User: What is the target, and where does the antibody sit on it?

Reply: It is a halobacterial output domain-containing protein from Halobacteriales, possibly a single domain of it. The site spans helices, loops and a little strand, mixing acidic and hydrophobic side chains. All structures and binding effects here are computed estimates, untested by experiment.

User: Here are the sequences, numbered sequentially along each chain.

Target: MYEYELDDDEPPSEGIPMVVAAVEDCSLTEMTQLGKRIDPDALNRLLEEAPDDEMRVRFRYSGYGVSVTCDEVRVDEAPADFP

Starting Fv: VH: DVQLQESGPSLVKPSQTLSLTCSVTGDSISRGNWSWIRKFPGNRLEYMGFVISSGHVFYNPSLKSRISITRDTSKNQYYLDLNSVTTEDTATYYCANRQLSYWGQGTLVTVSA VL: DIVLTQSPATLSVTPGNSVSLSCRASQSVYRYLHWYQQKSHESPRLLIKYADKLASGIPSRFSGSGSGTDFTLSINSVETEDFGMYFCQQSFLGHSTFGGGTKLEIK

Co-folded model of the target and the binder:
Amino acid sequence: MYEYELDDDEPPSEGIPMVVAAVEDCSLTEMTQLGKRIDPDALNRLLEEAPDDEMRVRFRYSGYGVSVTCDEVRVDEAPADFP
Amino acid sequence: DVQLQESGPSLVKPSQTLSLTCSVTGDSISRGNWSWIRKFPGNRLEYMGFVISSGHVFYNPSLKSRISITRDTSKNQYYLDLNSVTTEDTATYYCANRQLSYWGQGTLVTVSA
Amino acid sequence: DIVLTQSPATLSVTPGNSVSLSCRASQSVYRYLHWYQQKSHESPRLLIKYADKLASGIPSRFSGSGSGTDFTLSINSVETEDFGMYFCQQSFLGHSTFGGGTKLEIK
Repeated sequence: MYEYELDDDEPPSEGIPMVVAAVEDCSLTEMTQLGKRIDPDALNRLLEEAPDDEMRVRFRYSGYGVSVTCDEVRVDEAPADFP
Repeated sequence: DVQLQESGPSLVKPSQTLSLTCSVTGDSISRGNWSWIRKFPGNRLEYMGFVISSGHVFYNPSLKSRISITRDTSKNQYYLDLNSVTTEDTATYYCANRQLSYWGQGTLVTVSA
Repeated sequence: DIVLTQSPATLSVTPGNSVSLSCRASQSVYRYLHWYQQKSHESPRLLIKYADKLASGIPSRFSGSGSGTDFTLSINSVETEDFGMYFCQQSFLGHSTFGGGTKLEIK
């Protein structure tokens, strides 16, 4: 499991590909576009406008389970073959 | 407050390696994300690459075969090495945080025989 | 690479008047577009982040707008200290790129 603390004004959508690329040890240009998995503007608005810090969004990205809040991005091994 | 300062030679010969140091004060480089940018004659800016807090480095693909960014957290410094330079690498080199809200003063490096 | 095209290349203005500077991206960068000022013999200074967020310590006469491919930096009532170069920068996908700049000069 890998954790990355977001800066105050850093959009979560920018942090996610960067953290996953670090875990995979590859360049940002080799990453699948995040927009193919989730709308980056919608994700950012959801997390930045949530009434409290308890909003957490989870999804699969690049073979990993990604969990993101307004404060952090976590990258875990994706769950095996089920939703 | 975070401050960054570039240091290194102002003149490098073609085919040699351009090596620069960024000294950071006011924060630990191990907790931040740090970048190199250069400005060519004629006001063209180029983002060269950055290192994140884990130590992983992201490079501009056009430079990937020639560039290395490293850090020494005990000295609170990070470094740029650019191999096999040509006169086209003449530029003012800046260090900055990844979000580019803190910049060093810049250092002009001239590549000339 | 995402190409950022800034226009005009040079903008002449009398202090006290308002201006708008344009940055157009070759493909959508959503809201990941930032604006910088660079005066002679100085380092770049962040003005606007994420299209419309005013950076710390920047006067409120500066503002940004836009999303996707078309972005604008506006300066209301230009002051003499505002003359210099202005650059846009995108941080959306791949490596970051900069626009070619707009020179703001006294008319």

In the first round, does the VL S91D variant retain less affinity than this parent sequence?

Reply: Yes, it is predicted to retain less. Ser91, in CDR-L3, hydrogen bonds to the target's Glu14. The aspartate variant has no reliable pose, plausibly because two carboxylates repel.

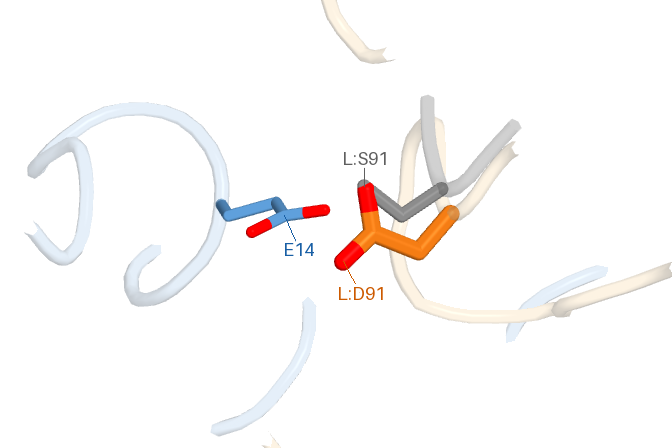
VL S91D beside Glu14, with the old side chain gray, the new one orange and target residues blue. Throughout, dashed lines are the polar contacts of just the one model drawn; the text counts only contacts that most of the models share.

User: Does VL G94N do anything to binding at all?

Reply: Yes, it weakens predicted binding. Gly94 only grazes the target's Leu28, and with asparagine the complex cannot be placed with confidence. This stretch of CDR-L3 may need glycine's small size or flexibility.

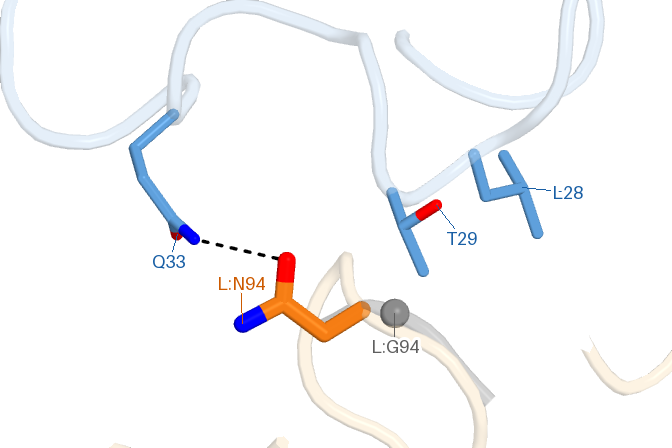
VL G94N with target Leu28, Thr29 and Gln33.

User: Tell me what VH R98W with VL G94K does to affinity.

Reply: It lowers predicted affinity sharply. Arg98, in CDR-H3, forms salt bridges with the target's Glu10 and Glu14 and lies against Met18. Tryptophan cannot supply that charge, but Gly94 changes too and no dependable pose emerges, so the blame cannot be divided.

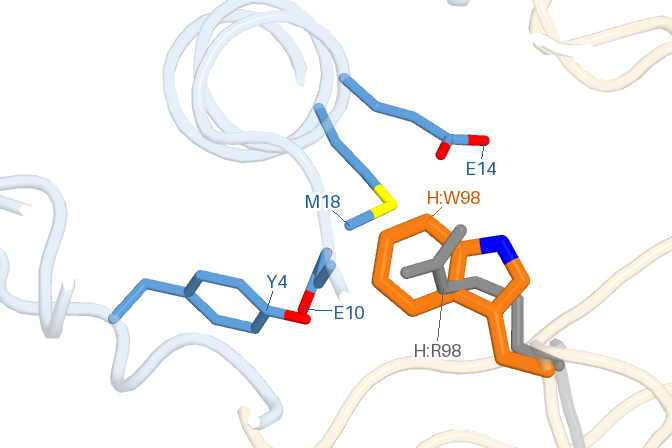
VH R98W laid onto the earlier design's pose, with target Tyr4, Glu10, Glu14 and Met18.

User: I'm curious whether VH H56L leaves the target bound more firmly than the parent sequence does.

Reply: No, far less firmly in the prediction. His56, in CDR-H2, rests against the target's Ala22 and Asp25, while the leucine variant's placement is uncertain. A flat, polar ring may suit this spot better than a branched hydrocarbon.

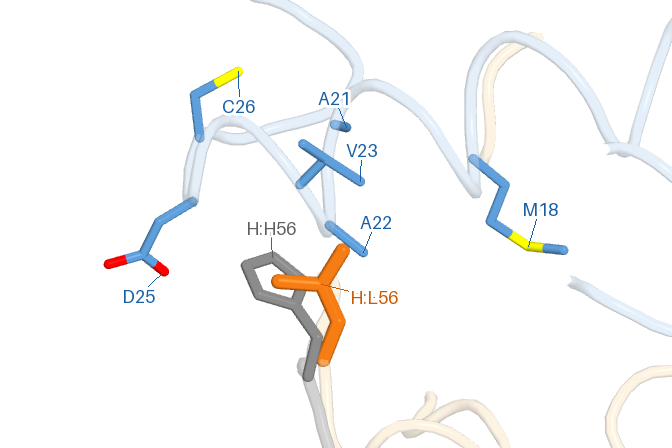
VH H56L laid onto the earlier design's pose, with target residues including Ala22 and Asp25.

User: Does the VL F92D variant retain less affinity?

Reply: No, it is predicted to hold much more. Phe92 hardly reaches the target's Pro40, whereas aspartate hydrogen bonds to Gln33. VL Ser28's backbone also bonds to Gln33, VL Tyr30 meets Gly35, and VH Phe58 meets Ala22. Trading an underused ring for a polar partner seems to settle the interface. This becomes the parent sequence.

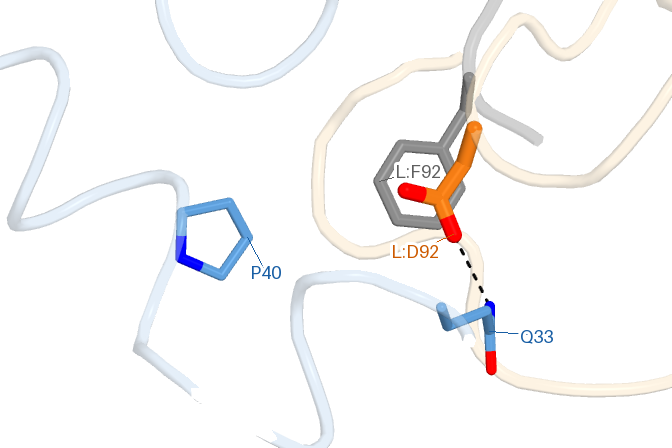
VL F92D with target Gln33 and Pro40.

User: Does VL G94L change binding at all?

Reply: Yes, modelled binding weakens. Where glycine skims the target's Leu28 and Thr29, leucine presses against Pro17, Met18 and Leu28. However, VH Phe50 loses Leu28, VL Leu93 loses Gln33, and VH Ser54 loses its bond to Tyr2. The added bulk seems to displace its neighbors.

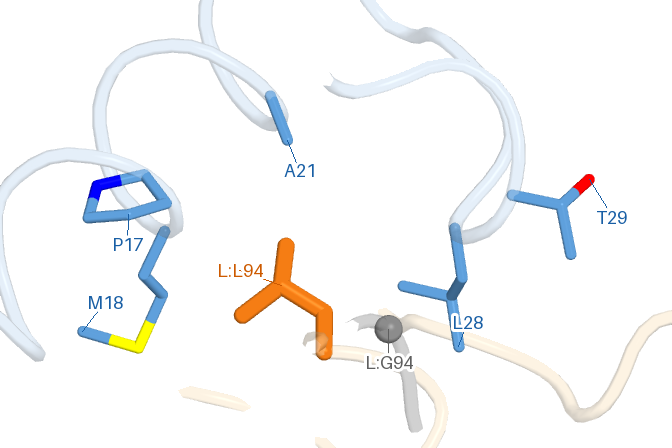
VL G94L with target residues including Pro17, Met18 and Leu28.

User: Tell me what VH F50V with VL D92Y does to affinity.

Reply: It lowers the computed affinity. Phe50 covers the target's Met18 and Leu28, while the shorter valine makes no lasting contact. Tyr92 lies against Gln33 and bonds to Gly35's backbone, but the hydrogen bonds from VL Asp92 and Ser28 to Gln33 disappear. Either substitution could be responsible.

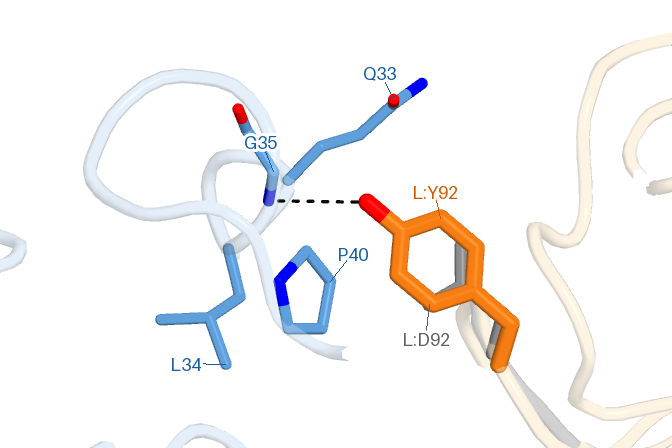
VL D92Y with target Gln33, Leu34, Gly35 and Pro40.

User: Does VH H56L leave the target bound more firmly now that the parent sequence carries VL Asp92?

Reply: No, the prediction is again far weaker binding. Histidine touches the target's Ala22 and Asp25, and leucine yields no trustworthy pose. The preference appears independent of VL position 92.

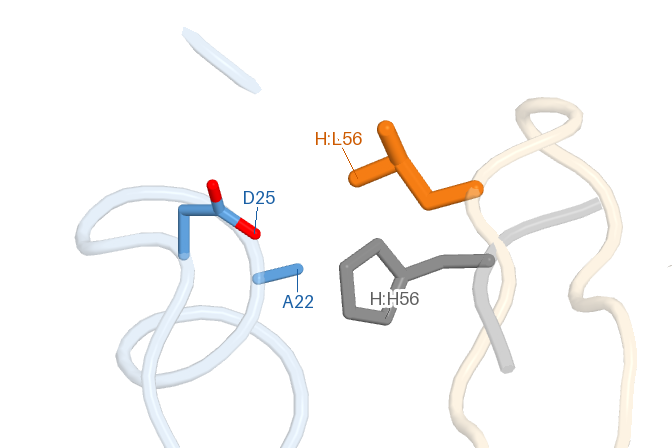
VH H56L with target Ala22 and Asp25.

User: Does the VL L93V/H95Y variant retain less affinity?

Reply: No, it is expected to hold more. Valine keeps leucine's contact with the target's Gln33, and tyrosine settles onto Leu28 and Thr29, which histidine only brushes. That fuller packing may outweigh the loss of VH Arg98's salt bridge to Glu14, though this round cannot separate the substitutions. Both enter the parent sequence.

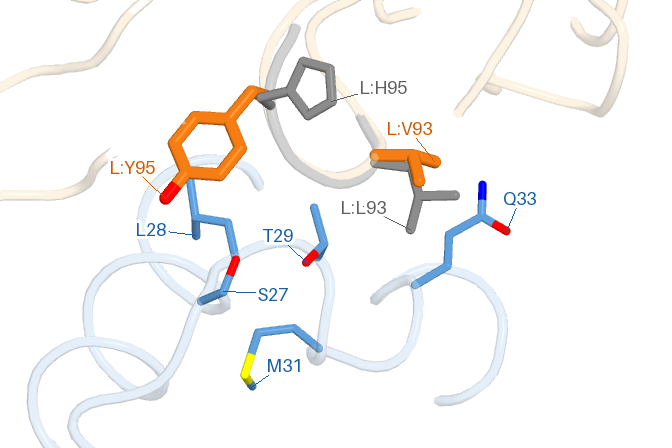
VL L93V/H95Y with target residues including Leu28, Thr29 and Gln33.

User: Does VH Q99P with VL Y95H do anything to binding?

Reply: Yes, it greatly weakens predicted binding. Gln99, in CDR-H3, lies against the target's Glu10 and hydrogen bonds to Glu14. Proline, which cannot donate a hydrogen bond, holds neither. Meanwhile His95 gives up Leu28 and scarcely reaches Thr29, so separate patches suffer together.

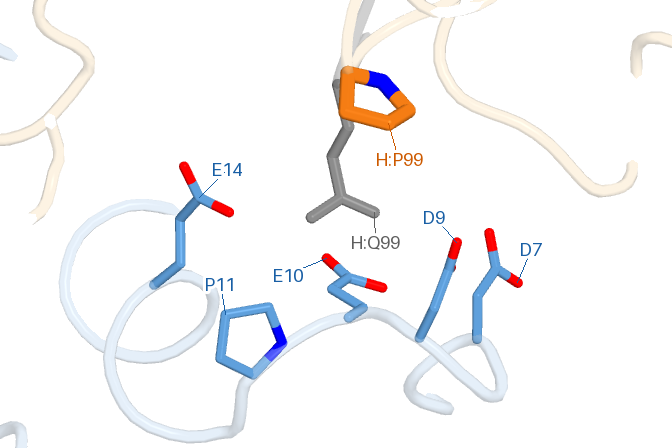
VH Q99P with target Asp7, Asp9, Glu10, Pro11 and Glu14.

User: Tell me what VH H56N/Q99G does to affinity.

Reply: Predicted affinity falls steeply. Asn56 bonds to the target's Tyr2 instead of resting on Ala22 and Asp25, and glycine loses Gln99's hold on Glu10 and Glu14. VL Tyr50 loses its Glu14 bond, and VL Tyr32 shifts from Ser13 and Glu14 toward Pro40 and Asp41. The rearrangement cannot be pinned on either substitution.

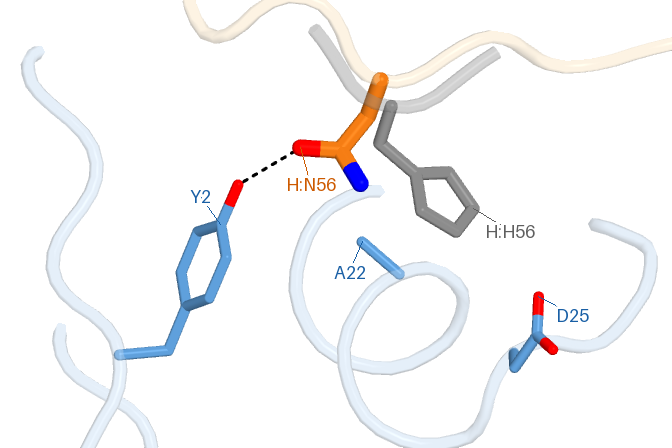
VH H56N with target Tyr2, Ala22 and Asp25.

User: I'm curious whether VL S28D leaves the target bound more firmly.

Reply: No, about as firmly in the model. This CDR-L1 residue bonds to the target's Gln33 through its backbone either way, which probably explains why the side chain matters little. The parent sequence keeps serine.

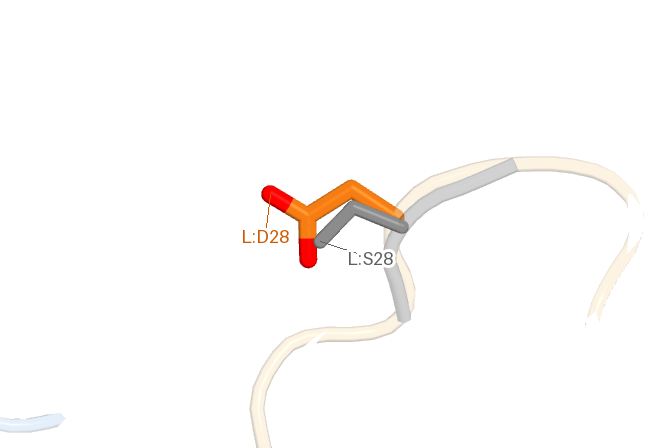
VL S28D, with no target residue close enough to be drawn.

User: Does the VL Y32L variant retain less affinity?

Reply: No, it is predicted to hold more. Tyr32, in CDR-L1, bonds to the target's Ser13 and Asn44 and touches Glu14 and Pro40. Leucine keeps only Pro40, and VH His56 loses Asp25. In exchange, VH Arg98 bonds to Glu14's backbone, VL Arg31's backbone bonds to Asp41, and VL Ser91 closes against Glu14. The smaller side chain may let its neighbors seat better. Leu32 joins the parent sequence.

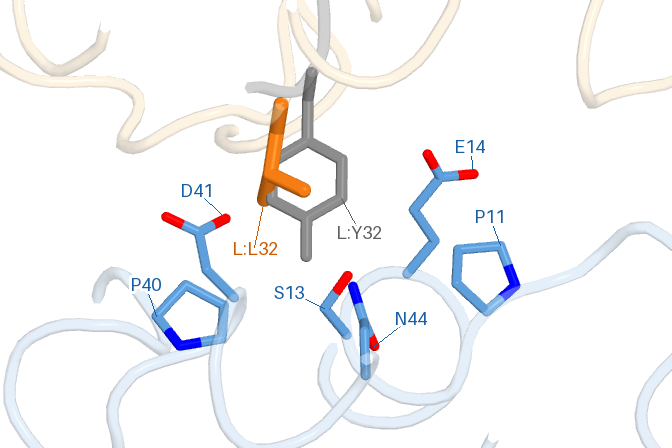
VL Y32L with target residues including Ser13, Glu14, Pro40 and Asn44.

User: Does VH F50M with VL L32W affect binding?

Reply: Yes, computed binding is much weaker. Met50 keeps the target's Met18 but loses Leu28. Trp32 reaches beyond Pro40 to Glu14 and Asp41, and VL Arg31 trades its backbone bond to Asp41 for a salt bridge. VH Gln99 loses its Glu14 bond, and VL Lys53 its salt bridge to Glu48. Crowding by tryptophan is plausible, but so is a cost from methionine.

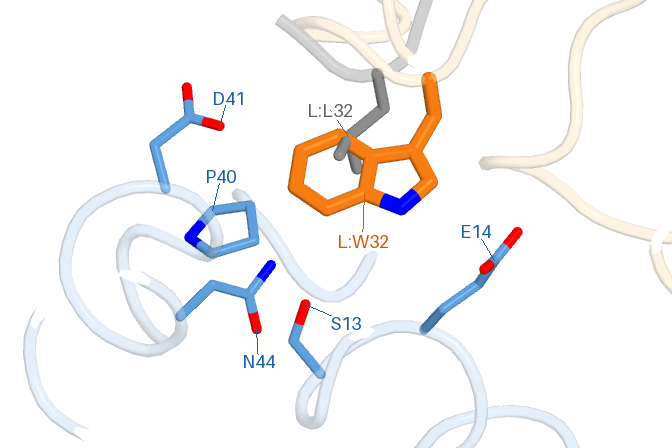
VL L32W with target Ser13, Glu14, Pro40, Asp41 and Asn44.

User: Tell me what VL Y95H does to affinity by itself.

Reply: It lowers predicted affinity. Tyrosine sits against the target's Leu28 and Thr29, while the smaller histidine makes only glancing contact. This isolates a benefit from Tyr95, probably through packing.

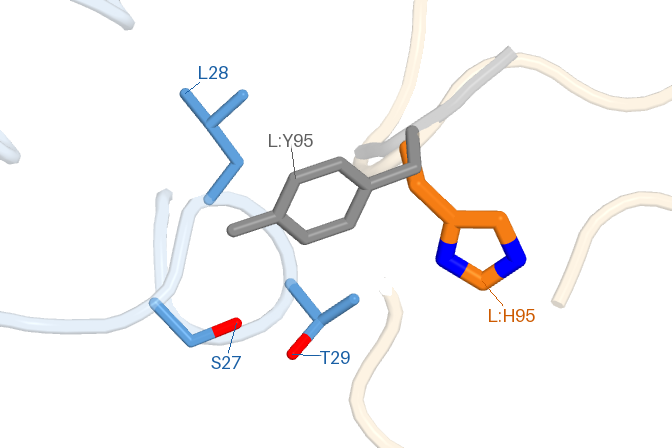
VL Y95H with target Ser27, Leu28 and Thr29.

User: I'd like to know whether VH F50K with VL R31H leaves the target bound more firmly.

Reply: No, less firmly by prediction. His31 adds a hydrogen bond to the target's Asp41 and removes a positive charge near Arg45, which looks helpful. But Lys50 loses Leu28 and puts a charge by Met18. VH Arg98 also leaves Met18 and Glu14's backbone for Asp7, Asp9 and Glu10. Lost hydrophobic cover may dominate, though neither substitution is tried alone.

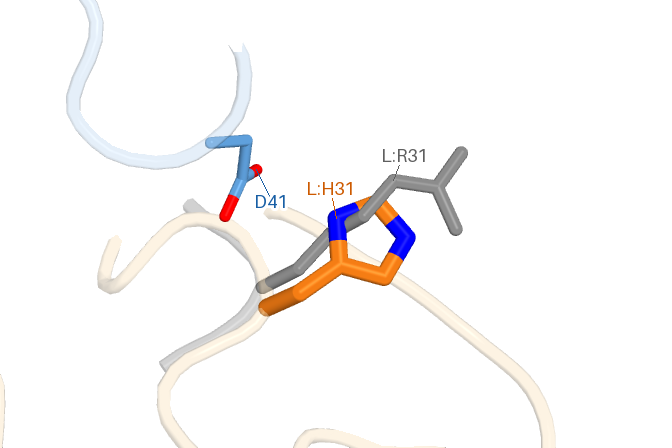
VL R31H with target Asp41.

User: Does VL S91D retain less affinity on the current parent sequence?

Reply: Yes, it is expected to retain less. Aspartate still touches the target's Glu14, but replaces serine's hydrogen bond with a like charge, supporting the repulsion inferred earlier. VH Arg98 also switches its salt bridge from Glu10 to Glu14.

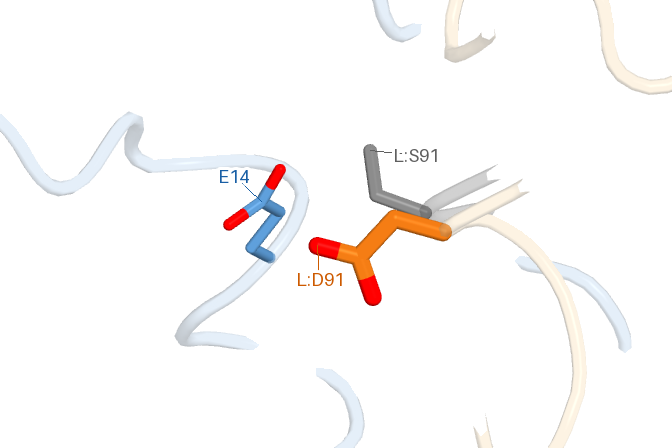
VL S91D with target Glu14.

User: Which design is best overall?

Reply: The one carrying VL Y32L/F92D/L93V/H95Y, with VH unchanged. It is predicted to bind far better than the start, and its modelled interface is confident.

Final Fv: VH: DVQLQESGPSLVKPSQTLSLTCSVTGDSISRGNWSWIRKFPGNRLEYMGFVISSGHVFYNPSLKSRISITRDTSKNQYYLDLNSVTTEDTATYYCANRQLSYWGQGTLVTVSA VL: DIVLTQSPATLSVTPGNSVSLSCRASQSVYRLLHWYQQKSHESPRLLIKYADKLASGIPSRFSGSGSGTDFTLSINSVETEDFGMYFCQQSDVGYSTFGGGTKLEIK

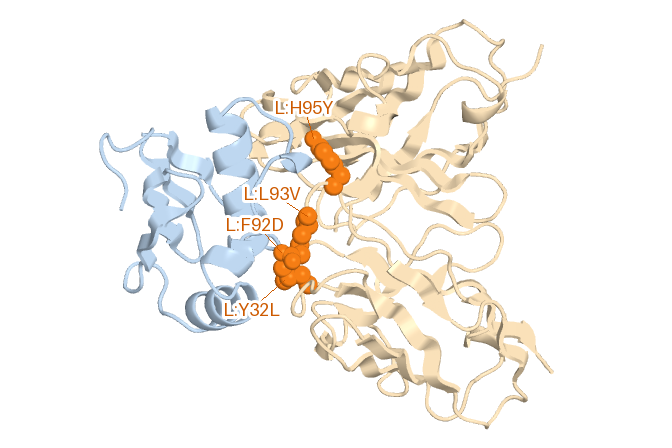
The final complex, with the target pale blue, the binder pale orange and the changed side chains as orange spheres.

User: What does this target want from a binder?

Reply: The predictions favor positive charge and hydrogen bond donors at the target's Glu10 and Glu14, supplied by VH Arg98, VH Gln99 and VL Ser91. They favor rings over the patch formed by Met18, Ala21, Ala22, Leu28 and Thr29, namely VH Phe50, His56 and Phe58, and VL Tyr95. The target's Gln33 suits a hydrogen bond acceptor such as VL Asp92, and its Pro40 a modest hydrophobe such as VL Leu32.

The predictions argue against aspartate at VL 91, enlarging VL Gly94, and leucine at VH 56. Replacing VH Phe50, Arg98 or Gln99 also looks costly, although each changes only alongside another substitution.